Fitting a nanobody to a DUF3102 domain-containing protein

A surface that mixes oily and charged groups asks two things of a binder: cover the hydrocarbon, and leave the polar atoms with either water or a new partner. The site on this DUF3102 domain-containing protein from Acetobacteraceae posed that problem, with leucines, prolines and a valine lying among arginines, glutamates and a glutamine, spread over helices and loops.

The target sequence was: MSRRLKLDAPPPPVLIEGDARVHALKAAKSEPQRAEEFVSEISRLWSRAQGAFLEIGQLLIRAKDVLPHGEYMAAVEAELPFSARTAYQLREAARWAMSGLVPMERLPGAYSTIYLLSTLEPPLLQEAEQDGLIRPELKRAELIEWRRRKGRGDDGRDERRARLDQLRRQRARLEEEIARLEAELEHP

The starting nanobody (VHH) was: EVQLLESGGGEVQPGGSLRLSCAASGFTFSNYAMSWYRQAPGKQREWVSVITNNGYAHYAESVKGRFTISRDNAKNTLYLQMSSLRAEDTAVYYCAKAKRGGLVFYNPGDLYWGQGTLVTVKP

Predicted complex (target, then binder):
């Protein structure tokens, strides 16, 4: 049985001392009174949370680079509070955010929106820039709708094709990971 | 000031190979994605390839599988290895860097350019 605190566990109805989520809830002590003060503090906390997700992504990239493959997988699959898919998206968002393809100051805040941008090949990313999407205020839903419009000539077929391609990429990644683990178990 | 100096162009037979270089100065090279563009006579300048500052490469469909972009951040140099060259690859090749706030694969006016190096593939 792991002795480490599991950060993904839901808190009980009665708050338990020592849980990081309990501490964060108790530590939120700003006392805004006006709408602009609420917006300012909420925006600050939101920005810190989004930055933390990119920092997690960068650390996962670093861990994957410096650790033996078996040890990296154990740290992600057994010890961290999120799935391998989430780890992949965090790494891709961080890698792409640091890539220099788009200036940092123009990136949206949410890692999930950055991840979706990273799935655009350069010609389509160029169209996104021409259409005004590459800006900090970009919302995930706006990007999804824009992608749908770009495929609108046959929307139902294009959406199903995109979903199929996504599923094929997921399958390929899983097969690659299985093969990697099989090789490591044979000869670490 | 940003300076980009391309070299390595020349004449080559169809199916031949060339390696282009771009010496960069005036900015922190390792912090930027870098790209190659080309302009055939009488045509619009077109994107060829981009490499991220952390080494991931993307290619225009017309050159995929034949061209390889690479970079050496210690030497501040961008490369384009061209192979299986065709007559339609004849063009002036430009190294490019985005201006502040711009994207490296967008409008020519948003980019710093080198002087260009001519590649001629004889028919």

All structures and effects here were computed, not measured, by comparing how a model rated each predicted interface. Residues are numbered sequentially along each chain, not by an antibody scheme. Each mutant was compared with the parent, meaning the best design up to that point.

F105W, in the nanobody's CDR3 loop, made predicted binding much weaker. In the parent, Phe105 rested against the target's Leu101, Leu125 and Gln126, and its backbone formed a hydrogen bond with Gln126. With tryptophan there, the model could not place the nanobody reliably. Tryptophan is also aromatic, but its larger double ring may have been the wrong shape for this leucine-lined patch. Phe105 stayed.

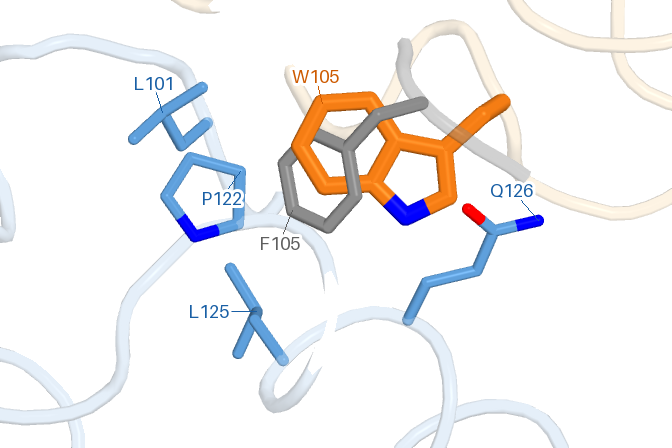
F105W beside the target's Leu101, Pro122, Leu125 and Gln126, with the old side chain in gray, the new one in orange and target residues in blue. Each close-up shows one of several predicted models, with close polar atoms joined by dashes; the text follows the consensus of the predictions, so the two can differ.

Y106R, at the next CDR3 position, was strongly disfavored by the calculation. Tyr106 had lain against the target's Gln126, Glu129 and Gln130. Arginine might seem a natural partner for that glutamate, yet the mutant gave no trustworthy complex in which to look for a salt bridge. The contacts did not explain the result, and the substitution was dropped.

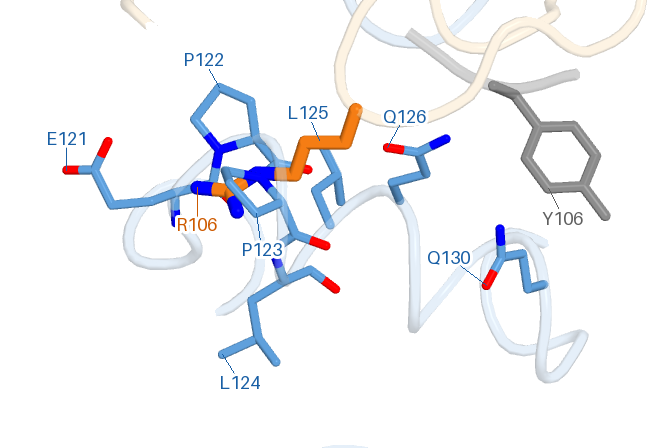
Y106R overlaid on the parent's pose, with the target's Glu121 through Gln126 and Gln130.

With G101S, also in CDR3, predicted affinity was far lower. The nanobody's Gly101 had used its backbone to hydrogen-bond with the target's Arg106, whereas the serine mutant had no well-defined binding position. Glycine can adopt backbone angles that are costly for other residues, so even a small side chain may have disturbed the loop shape behind that bond. The glycine was kept.

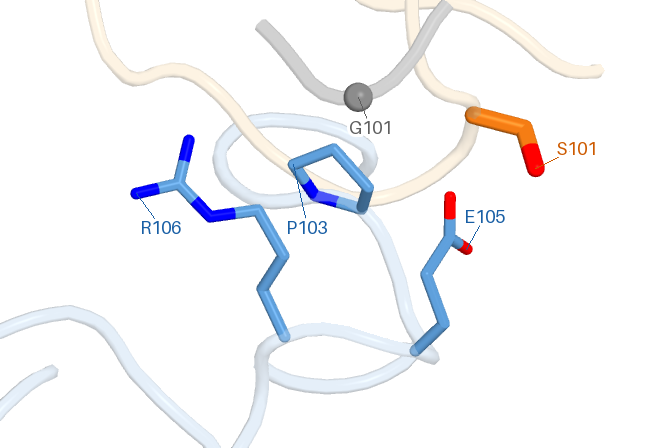
G101S superimposed on the parent's pose, near the target's Pro103, Glu105 and Arg106.

G102D, at the neighboring CDR3 glycine, was predicted to diminish binding sharply. The nanobody's Gly102 had only grazed the target's Pro103, and with aspartate the docking became uncertain. There was little direct contact to lose, which suggested that the cost came from adding a side chain where the loop needed room or flexibility. The parent was unchanged.

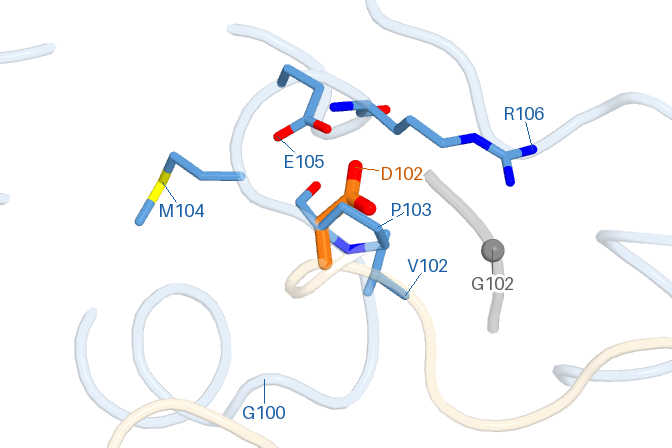
G102D laid onto the parent's pose, with the target's Gly100 and Val102 through Arg106.

G102Y left the nanobody much less likely to bind, by the model. A tyrosine ring could in principle have built on glycine's light touch with the target's Pro103, but no convincing complex emerged. Since a small acid and a large neutral aromatic fared alike, charge alone was an unlikely explanation, and the absence of a side chain probably mattered. Gly102 remained.

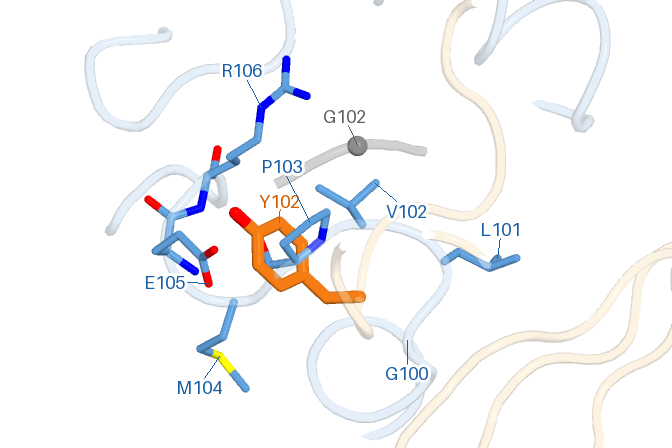
G102Y overlaid on the parent's pose, alongside the target's Gly100 through Arg106.

Predicted binding was far weaker for the CDR3 substitution Y106L. Tyrosine's contacts with the target's Gln126, Glu129 and Gln130 gave way to an arrangement too uncertain to interpret. A branched hydrocarbon may have been a poor neighbor for such polar residues, although that would not account for the arginine result. Leucine was not adopted.

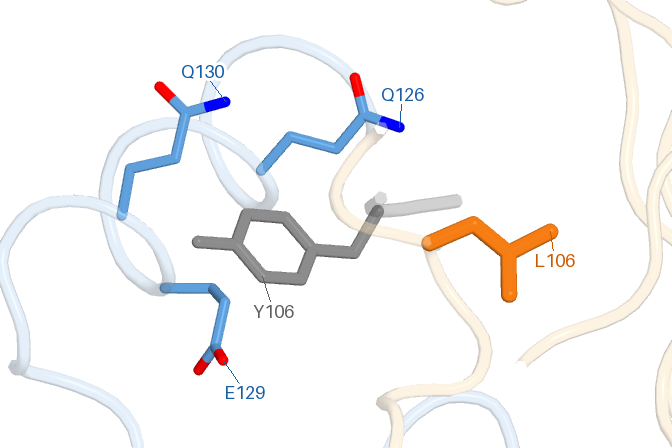
Y106L next to the target's Gln126, Glu129 and Gln130.

N53I, in CDR2, was predicted to boost binding. Asn53 had touched the target's Ser99, shared a backbone-to-backbone hydrogen bond with it, and made another hydrogen bond to the backbone of Met98. Ile53 gave up the Met98 bond, preserved both interactions with Ser99 and extended its packing to the target's Gly100. Elsewhere, the nanobody's Ala33 lost contact with the target's Leu101. A side-chain hydrogen bond has to compete with water, so the broader nonpolar contact may have been worth more than the bond it replaced. This mutant became the parent.

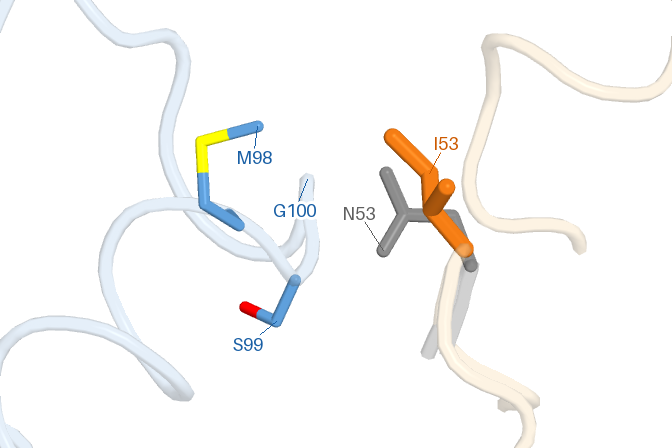
N53I with the target's Met98, Ser99 and Gly100.

Predicted affinity was higher with N54Q, one step along CDR2. Asn54 had formed a hydrogen bond with the backbone of the target's Arg95, and Gln54 did the same, so the contacts offered no clear reason for the gain. Glutamine carries the same amide on a chain one carbon longer, which perhaps let it reach that backbone with less strain. Gln54 was carried forward together with Ile53.

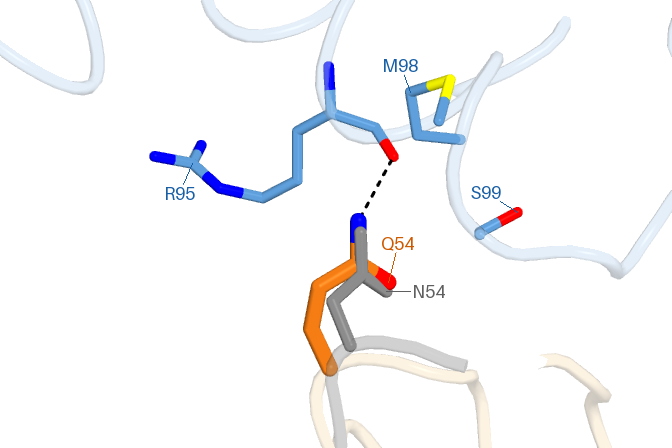
N54Q near the target's Arg95, Met98 and Ser99.

The calculation heavily disfavored V50Y, another CDR2 substitution. Val50 had sat against the target's Leu101, and Tyr50 still did. Keeping a contact does not ensure a good fit, and the much larger ring plausibly crowded a spot where compact valine had met leucine comfortably. Valine was retained.

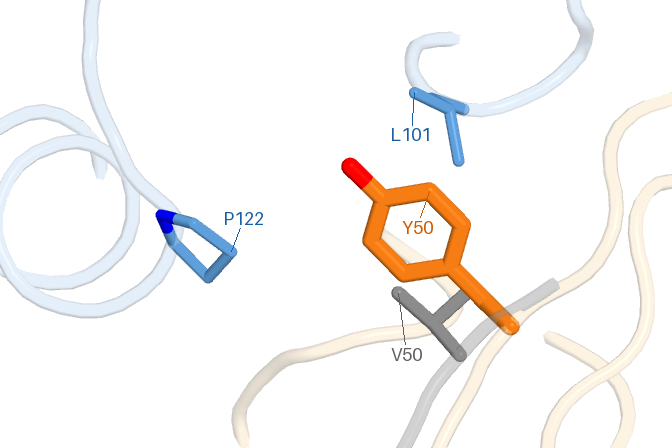
V50Y beside the target's Leu101 and Pro122.

Back in CDR3, F105I gave a much lower predicted affinity. Phe105 in this parent contacted the target's Leu101, Leu125 and Gln126, while the isoleucine mutant could not be docked with any certainty. Taken with the tryptophan result, this suggested that hydrophobicity was not enough and that the patch suited the size and flat shape of a phenyl ring. Phe105 again stayed.

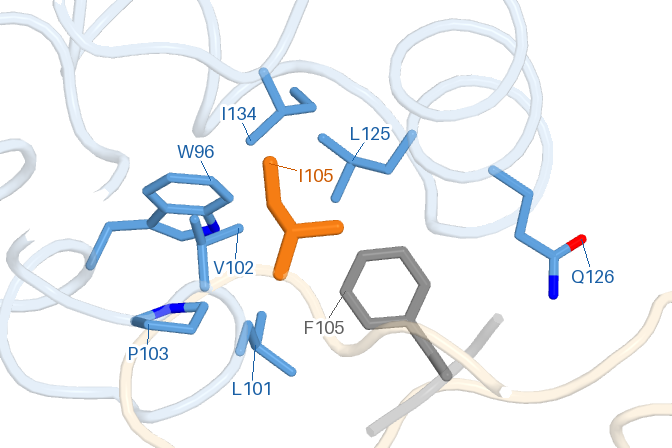
F105I superimposed on the parent's pose, among target residues including Trp96, Leu101, Leu125, Gln126 and Ile134.

V50F, in CDR2, was predicted to diminish binding greatly. Where valine had met the target's Leu101, phenylalanine yielded no dependable interface. Phenylalanine is tyrosine without the hydroxyl, so the bulk of the ring was the likelier problem in both mutants. The parent kept Val50.

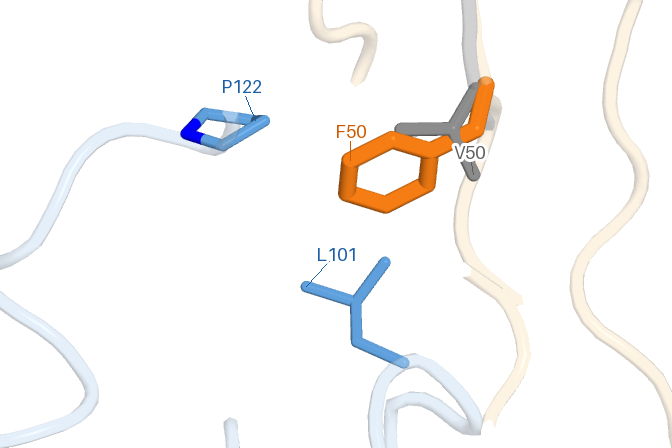
V50F laid onto the parent's pose, with the target's Leu101 and Pro122.

By the model, the CDR2 mutant T52Y was far less likely to bind. Thr52 had nestled against the target's Ser99 and Leu101, and with tyrosine the nanobody's placement was unresolved. This part of the loop approached closely enough for the adjacent Ile53 to bond backbone to backbone with the target, so there may have been no space for a long aromatic side chain. Threonine remained.

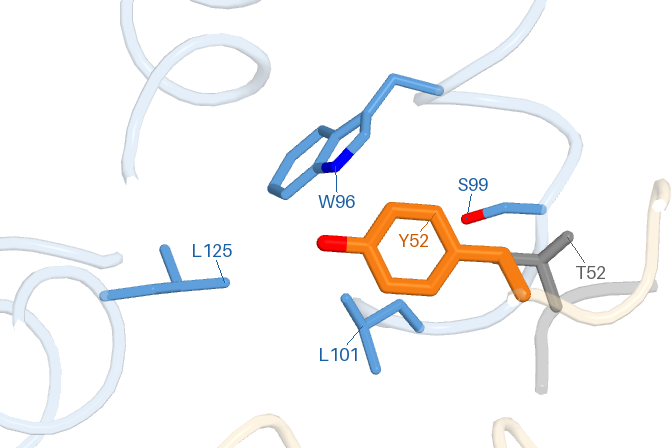
T52Y among the target's Trp96, Ser99, Leu101 and Leu125.

Q54W, in the same loop, led to much weaker predicted binding. Gln54 had reached the backbone of the target's Arg95 with a hydrogen bond, but the tryptophan mutant produced no credible bound arrangement. Both asparagine and glutamine had supplied that bond, and a bulky, rigid indole was probably a poor stand-in for an amide. The substitution was set aside.

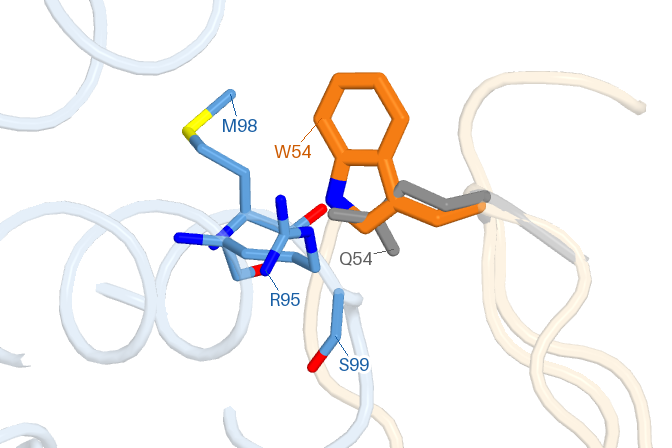
Q54W overlaid on the parent's pose, near the target's Arg95, Met98 and Ser99.

Y106G, in CDR3, was favored by the calculation. Tyr106 in this parent leaned on the target's Gln126 and Glu129, whereas Gly106 made no consistent contact with the target. Direct contacts therefore could not explain the gain, and losing the ring was unlikely to be the whole reason that arginine and leucine had fared poorly, though those were tested in an earlier parent. One possibility was that glycine let the loop relax and seat neighboring residues better. This mutant became the parent.

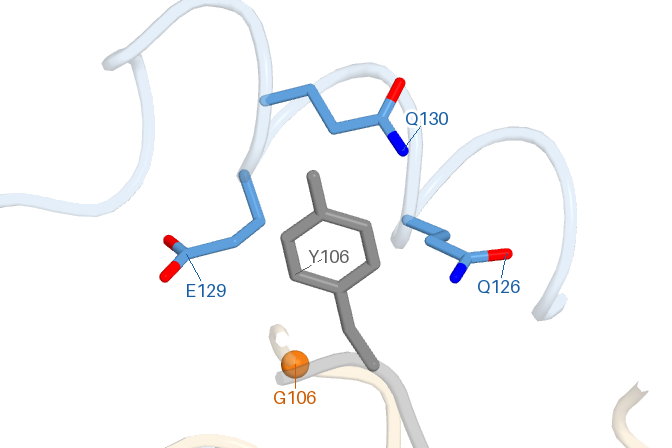
Y106G beside the target's Gln126, Glu129 and Gln130.

With A33V, in CDR1, predicted affinity was lower. Ala33 had touched the target's Gly100, and Val33 reached both Gly100 and Leu101. At the same time, the nanobody's Val104 lost its own contact with Leu101. The larger side chain seemed to have gained its contact at the expense of CDR3, so alanine was kept.

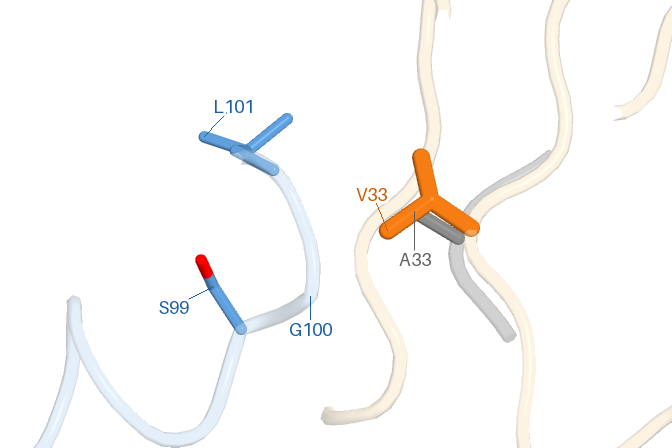
A33V with the target's Ser99, Gly100 and Leu101.

The best design overall was N53I/N54Q/Y106G. Its predicted binding was much stronger than that of the starting nanobody, although the model had only moderate confidence in the interface.

Its sequence was: EVQLLESGGGEVQPGGSLRLSCAASGFTFSNYAMSWYRQAPGKQREWVSVITIQGYAHYAESVKGRFTISRDNAKNTLYLQMSSLRAEDTAVYYCAKAKRGGLVFGNPGDLYWGQGTLVTVKP

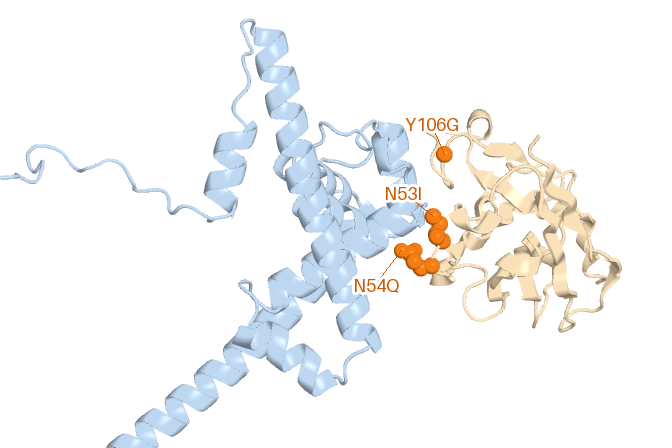
The whole final complex, with the target in pale blue, the nanobody in pale orange and the N53I/N54Q/Y106G positions as orange spheres.

What the predictions favored against this target was a closely fitted, largely nonpolar surface around its Leu101, supplied by the nanobody's Val50, Thr52, Val104 and Phe105. The phenylalanine also reached the target's Pro122, Leu125 and Gln126, and was preferred over both a larger aromatic and a branched aliphatic residue. Nearby, the nanobody's Leu103 lay against the target's Val102, Pro103, Arg106, Glu129 and Ile134, while its Trp47 and His58 met the target's Pro122. Leu103, Val104, Trp47 and His58 were never varied, so their preferences remained untested.

Around that center, the calculation favored CDR2 residues that engaged the target's backbone: isoleucine at 53, covering the target's Ser99 and Gly100, and glutamine at 54, hydrogen-bonding to its Arg95. In CDR3 it preferred glycine at 101, 102 and 106 to every alternative tried. The choices to avoid, by these predictions, were aromatic bulk at nanobody positions 50, 52 and 54, valine in place of alanine at 33, a change of shape at 105, and side chains on those CDR3 glycines.